Student: Which surface of the target does this nanobody cover? The target is a DUF2283 domain-containing protein from a Chloroflexota bacterium, possibly just one domain of it.

Target sequence: MMLIEYDPEADALYIRLTKDESGHGEVSHTRELDEQRRVDIGEADEVIGVEILWASQGFTLAGLPQRREIGEALNSLGTFASVS

Starting nanobody: QVQLQESGGGLVQPGGSLRLSCAASGLTFSDFDMGWFRQAPGKEREFVAMIKASDGSTDYADSVKGRFTISRDNGKNTVYLQMDSLKPEDTAVYYCAALRGTLRPSGTIIIEYSWGQGTQVTVSS

A model of the two together, with the target as the first chain:
């Protein structure tokens, strides 16, 4: 299960990669992939979520876990340009 | 919890037919767009077909148009893929997927996306 939330006021996309079985995919720390993309990392070094800033201006999925599934979900909306 | 279980895969000769099924649980099935993706060895996962929850409209990849038919039965929480005129290039693991988009009054968009473990389809001459 993947949950994606887009906040148009912030122009920010958050992708939750863990199942919604608890709030206990707790974030241990956050790692900046670049100026646009941050990953939330759990205590077992798993990627819990991905934040993408300026999402409407386009972004890449390169280096993200479940990249294909993220792309499939986003393409169903038809609202984001040039995701891969 | 959401679960999608594919079935109906197998070995078939070129020109043959198969019908895939995907049983869904843990979701309000009638709210979800349903679809099929496939992944062949050494290739990227690709879109095959989709059927919308709202009006039952369908979309297909060019490579399967006219040969594959997606349908759904909301009473059985099941989506189907009828595959006719199968070719060796259709050989892949086929994955069922379920997607729901919600637009809140604030303008926030929420996407829920789930996929199954897949079923193997092999078309062998």
């Amino acid at each position: 299960m993947m949950l994606i939330e887009y906040d148009p006021e912030a122009d920010a996309l958050y992708i939750r990669l863990t199942k919604d079985e608890s709030g206990h995919g707790e974030v241990s720390h956050t790692r900046e992939l670049d100026e646009q993309r941050r990953v939330d990392i759990g205590e077992a070094d798993e990627v819990i979520g991905v934040e993408i800033l300026w999402a409407s201006q386009g972004f890449t999925l390169a280096g993200l876990p479940q990249r294909r599934e993220i792309g499939e979900a986003l393409n169903s909306l038809g609202t984001f340009a040039s995701v891969s | 919890q959401v679960q999608l279980q594919e079935s109906g895969g197998g070995l078939v000769q070129p020109g043959g037919s198969l019908r895939l099924s995907c049983a869904a649980s843990g979701l309000t099935f009638s709210d979800f767009d349903m679809g099929w993706f496939r992944q062949a060895p050494g290739k990227e996962r690709e879109f095959v077909a989709m059927i919308k929850a709202s009006d039952g409209s369908t979309d297909y990849a060019d490579s399967v148009k006219g040969r594959f038919t997606i349908s759904r039965d909301n009473g059985k929480n099941t989506v189907y893929l009828q595959m006719d005129s199968l070719k060796p290039e259709d050989t892949a693991v086929y994955y069922c997927a379920a997607l729901r988009g919600t637009l809140r009054p604030s303008g926030t968009i929420i996407i829920e996306y789930s996929w199954g473990q897949g079923t193997q389809v092999t078309v062998s001459s």

Tutor: It covers an N-terminal strand and a neighbouring helix. With each chain numbered sequentially, the binder's CDR3 residues Ile109, Ile111 and Tyr113 pair backbone to backbone with the target's Tyr6, Ile4 and Met2. The binder's framework residues Phe37, Arg45 and Trp115 reach the helix around target Glu69 and Glu72. All structures and outcomes here are computed, not measured, and real binding may differ.

Student: Does the binder's p.Ser114Asn variant show enhanced predicted affinity over the starting design, our running best?

Tutor: No, greatly diminished. Ser114, in CDR3, only grazes the target's Met1, and with asparagine there is no reliable pose. So light a contact hardly explains the loss, though a larger side chain may fit poorly here.

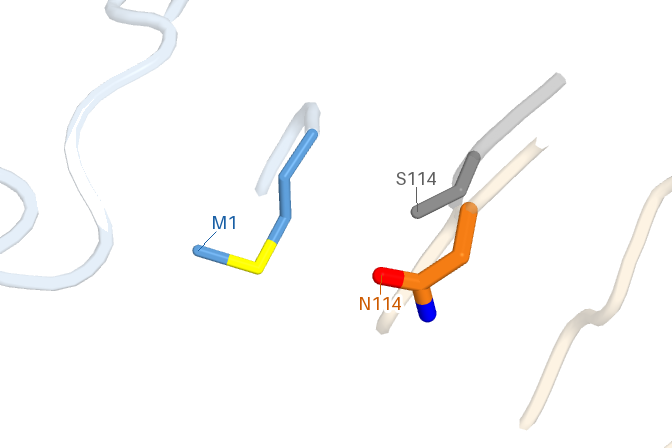
The p.Ser114Asn mutation beside target Met1, with the old side chain gray, the new one orange and target residues blue. Only one of the repeated predictions is pictured each time, with dashes for its possible hydrogen bonds; the text follows the consensus of the predictions, so the two can differ.

Student: What's the verdict on p.Ile111Leu?

Tutor: Unfavourable, with much weaker predicted binding. Ile111 sits in the paired strand and rests against target Ile4 and Leu77, while the leucine variant finds no settled position. Both are hydrophobic, so shape probably matters: isoleucine branches nearer the backbone, which suits strands.

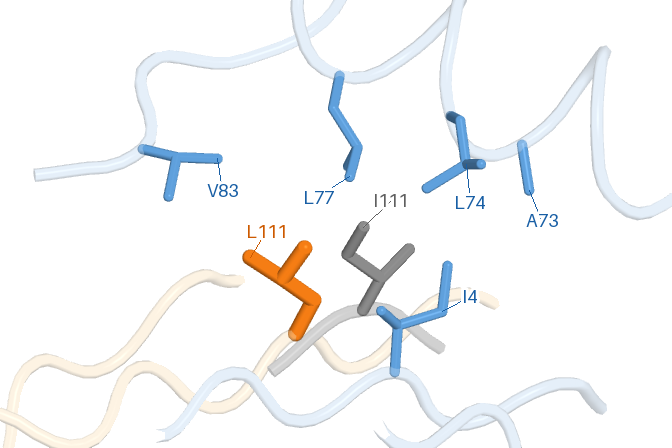
The p.Ile111Leu mutation with target Ile4, Ala73, Leu74, Leu77 and Val83.

Student: Tell me plainly whether p.Tyr113Trp helps or harms binding.

Tutor: It harms it badly, in the prediction. Tyr113 lies against the target's Glu69, Glu72 and Ala73 and hydrogen-bonds to Glu72. Tryptophan yields no trustworthy complex, perhaps because its broader ring cannot reproduce that fit.

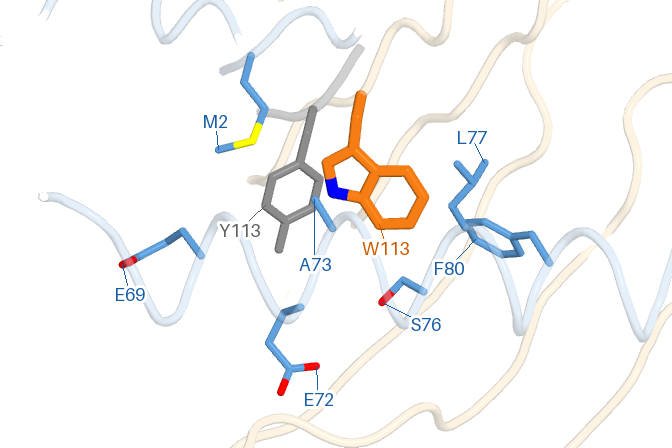
The p.Tyr113Trp mutation among target residues including Met2, Glu69, Glu72 and Ala73.

Student: Which direction does affinity move with p.Tyr113Phe?

Tutor: Steeply downward, as modelled, and the pose becomes uncertain. Phenylalanine keeps the ring and lacks only the hydroxyl, which suggests that the hydrogen bond to target Glu72 matters.

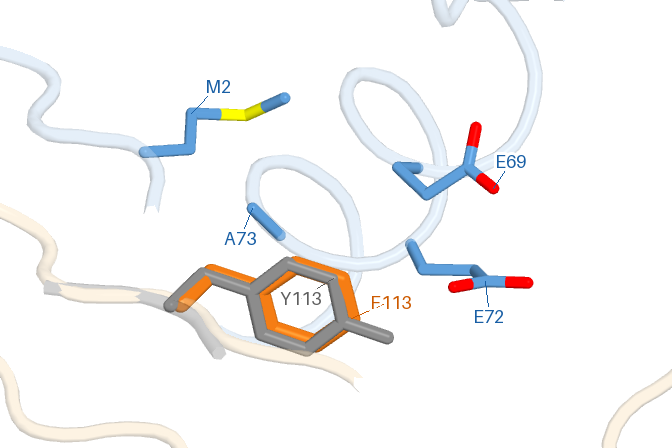
The p.Tyr113Phe variant laid onto the earlier pose, with target Met2, Glu69, Glu72 and Ala73.

Student: Does p.Tyr113Arg enhance affinity over the running best?

Tutor: No, it is predicted to fall sharply. Arginine could in principle pair with the target's glutamates, yet no convincing arrangement emerges. A flexible positive side chain apparently cannot replace the rigid ring and its hydroxyl.

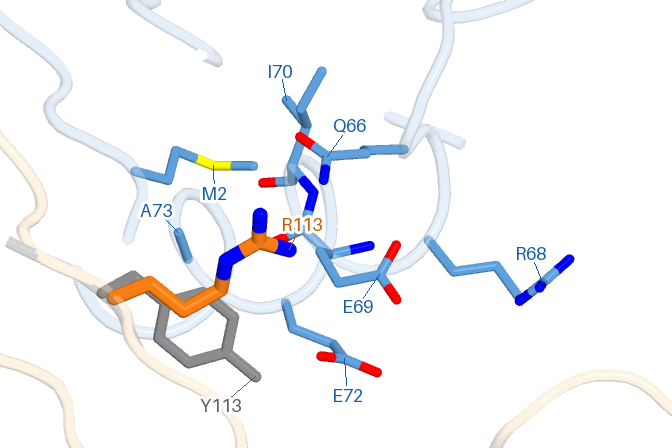
The p.Tyr113Arg variant overlaid on the earlier pose, near target Glu69, Glu72 and Ala73.

Student: What's the verdict on p.Tyr113Thr?

Tutor: Strongly unfavourable for computed binding, with no dependable pose. Threonine has a hydroxyl, but probably holds it too near the backbone to reach target Glu72.

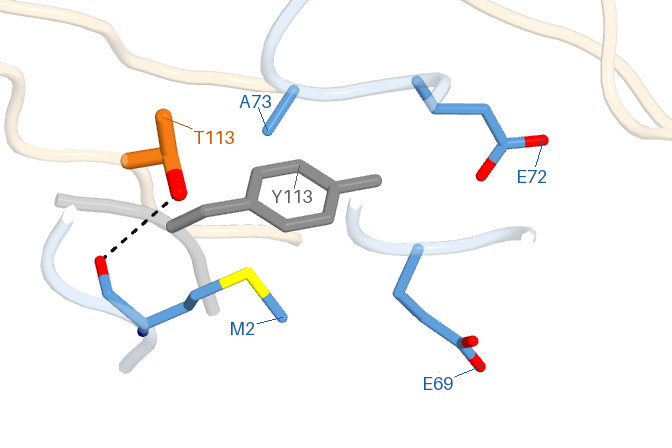
The p.Tyr113Thr mutation with target Met2, Glu69, Glu72 and Ala73.

Student: Does p.Arg104Trp help or harm?

Tutor: It harms predicted binding severely. Arg104, in CDR3, forms a salt bridge with the target's Glu5. Tryptophan leaves the complex ill defined, and either the lost charge or the added bulk could be responsible.

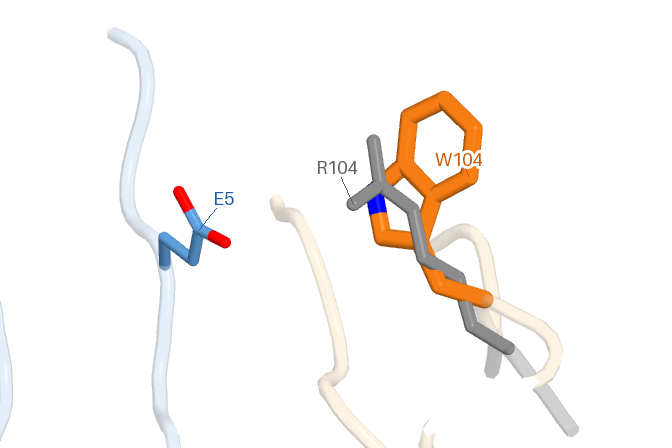
The p.Arg104Trp variant placed on the earlier pose, beside target Glu5.

Student: Which way does affinity move with p.Tyr113Ala?

Tutor: Far downward in the prediction, again without a secure pose. Alanine offers neither ring nor hydroxyl to the target's helix. Taken together, the replacements imply that this position needs both, in tyrosine's geometry.

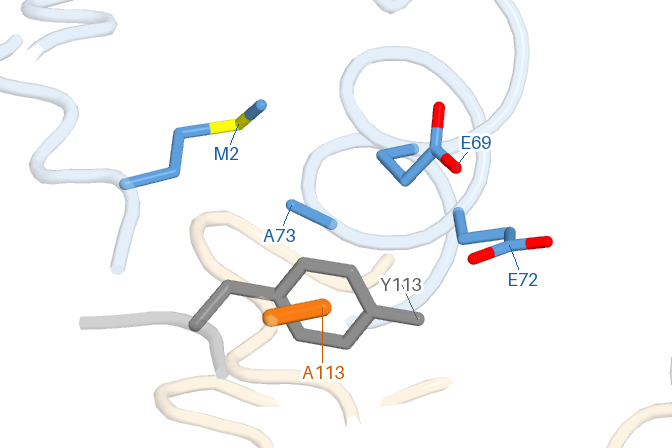
The p.Tyr113Ala variant set on the earlier pose, with target Met2, Glu69, Glu72 and Ala73.

Student: Does p.Ile109Ala show enhanced affinity?

Tutor: No, expected affinity is much diminished. Ile109 meets target Tyr6 through both backbone and side chain. Alanine could still make the backbone bond, but the binder has no clear placement, so the hydrophobic packing probably helps secure this end of the strand.

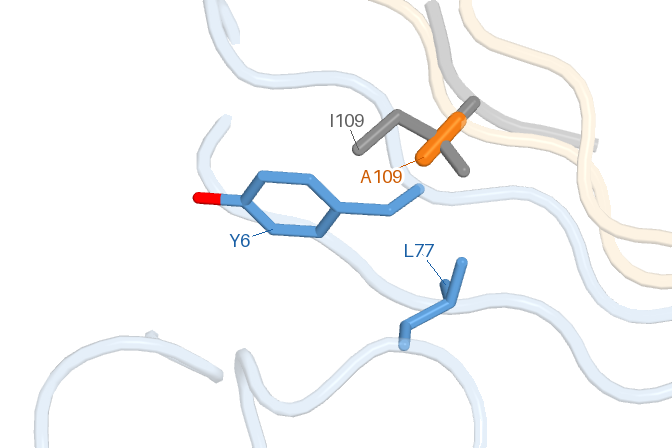
The p.Ile109Ala mutation with target Tyr6 and Leu77.

Student: What's the verdict on p.Ser114Leu?

Tutor: Unfavourable, with weaker modelled binding, though less drastically than with asparagine. Serine's faint touch on target Met1 gives way to an uncertain pose. Enlarging this side chain seems costly whether it is polar or hydrophobic.

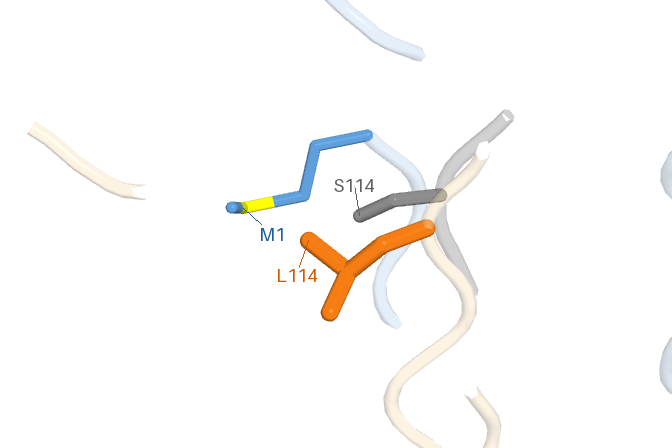
The p.Ser114Leu mutation beside target Met1.

Student: Tell me plainly whether p.Leu99Trp helps or harms.

Tutor: It does heavy harm to predicted binding. Leu99, in CDR3, leans on Ser76 of the target's helix. Tryptophan gives no credible complex, plausibly because there is too little room for its double ring.

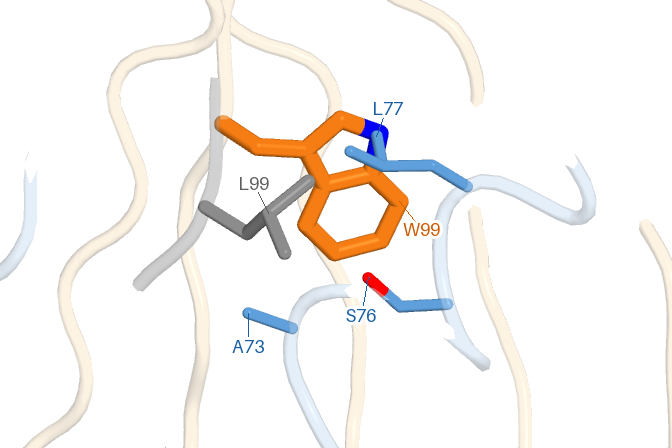
The p.Leu99Trp mutation with target Ala73, Ser76 and Leu77.

Student: Which direction does affinity move with p.Gly101Val?

Tutor: Upward, as computed, so this variant becomes the running best. Gly101, in CDR3, has no consistent contact with the target, whereas valine nestles against its Leu77. That added hydrophobic contact probably outweighs a loss elsewhere, where binder Arg45 stops packing against target Glu72.

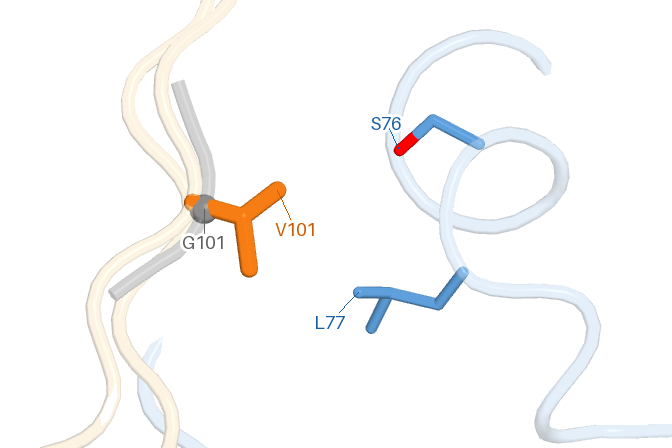
The p.Gly101Val mutation with target Ser76 and Leu77.

Student: With Val101 carried forward, does p.Gly107Val enhance affinity?

Tutor: No, predicted affinity drops a long way. Gly107, just before the paired stretch of CDR3, brushes the target's Tyr6 and Pro8. Valine leaves the pose unresolved, perhaps by crowding them or restricting a bend that glycine allows.

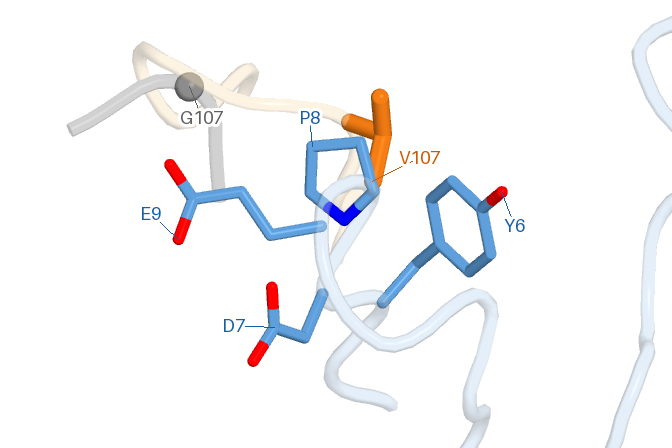
The p.Gly107Val variant laid onto the earlier pose, with target Tyr6, Asp7, Pro8 and Glu9.

Student: What's the verdict on p.Leu99Phe?

Tutor: Unfavourable, with weaker predicted binding. Phenylalanine keeps leucine's contact with target Ser76 and adds Ala73. The binder's Arg45 also regains its packing on target Glu72, and its Tyr113 gains packing on target Met2. These gains don't explain the decline, but along with tryptophan the result suggests that aromatic bulk fits poorly here.

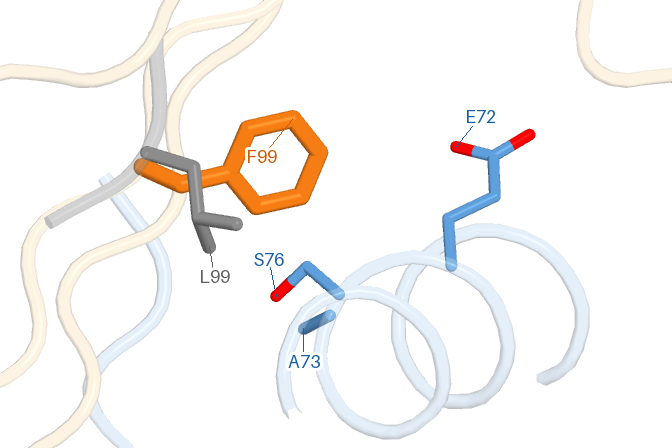
The p.Leu99Phe mutation with target Glu72, Ala73 and Ser76.

Student: Does p.Ser114Thr help or harm?

Tutor: It harms modelled binding greatly. In the running best, Ser114 rests against target Met1. Threonine adds just a methyl group, yet no firm pose remains, hinting that even a small branch is hard to accommodate.

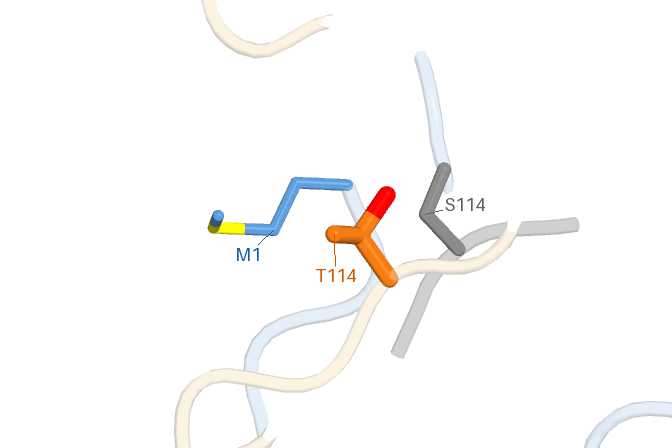
The p.Ser114Thr mutation beside target Met1.

Student: Which way does affinity move with p.Ser114Gly?

Tutor: Upward in the prediction, making this the running best. Serine's packing on target Met1 dwindles to a glancing touch, so extra contact here is not the reason. Since all three larger residues do worse, glycine may relieve crowding or let the backbone settle between binder Tyr113 and Trp115.

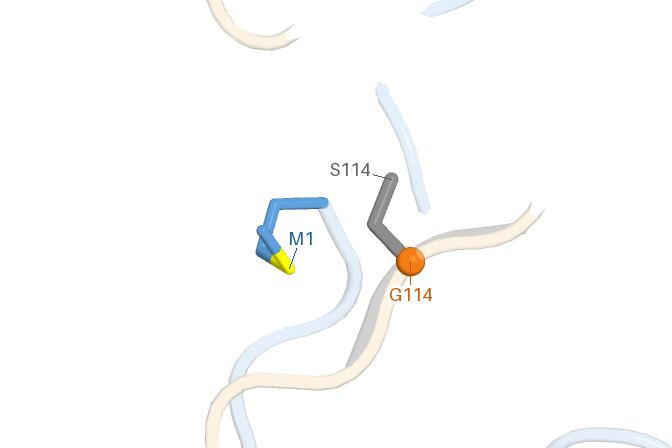
The p.Ser114Gly mutation beside target Met1.

Student: With Val101 and Gly114 in place, does p.Thr108Leu enhance affinity?

Tutor: No, computed affinity is far lower. Thr108, in CDR3, lies against the target's Glu5, and leucine gives no well-defined complex. A small, polar, strand-friendly residue may suit that charged neighbour better than a longer hydrophobic one.

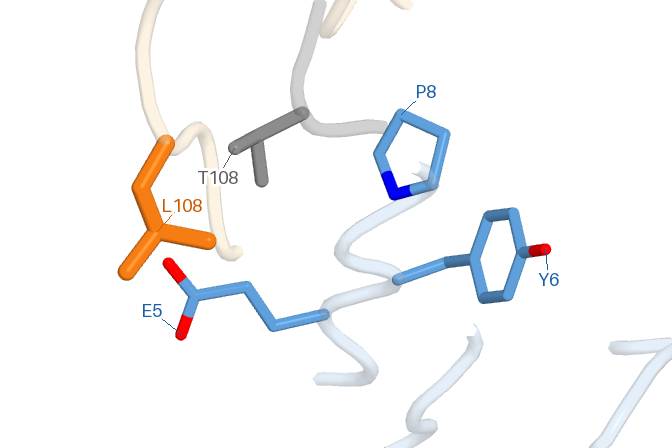
The p.Thr108Leu variant overlaid on the earlier pose, with target Glu5, Tyr6 and Pro8.

Student: Which design is best overall?

Tutor: The one carrying p.Gly101Val and p.Ser114Gly. It is predicted to bind far better than the start, although its modelled interface is only moderately certain.

Final nanobody: QVQLQESGGGLVQPGGSLRLSCAASGLTFSDFDMGWFRQAPGKEREFVAMIKASDGSTDYADSVKGRFTISRDNGKNTVYLQMDSLKPEDTAVYYCAALRVTLRPSGTIIIEYGWGQGTQVTVSS

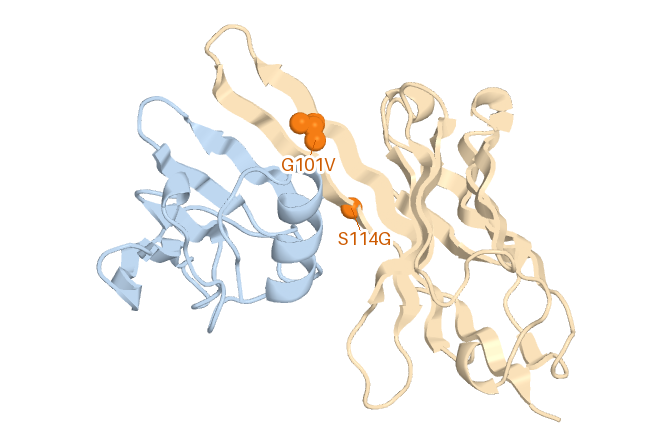
The whole final complex, with the target pale blue, the binder pale orange and the side chains that differ from the start as orange spheres.

Student: So what does this target want from a binder?

Tutor: The predictions favor a CDR3 strand paired with the target's Met2, Ile4 and Tyr6. Along it, they prefer isoleucine at binder positions 109 and 111 for hydrophobic packing, and tyrosine at 113, its ring against the helix and its hydroxyl available to target Glu72. They also favor valine at binder position 101 against target Leu77, leucine at 99, threonine at 108, and glycine at 107 and 114. Arginine beats tryptophan at 104, although its salt bridge is not evident in the final model.

The binder's framework contributes too, though no variant tests it: in the final model, Arg45 pairs with target Glu69 and Glu72, Glu44 pairs with target Arg68, and Phe37 and Trp115 add aromatic packing. The predictions argue against aromatic bulk at binder position 99, larger side chains at 107, 108 and 114, trimming Ile109, and even conservative swaps at Ile111 and Tyr113.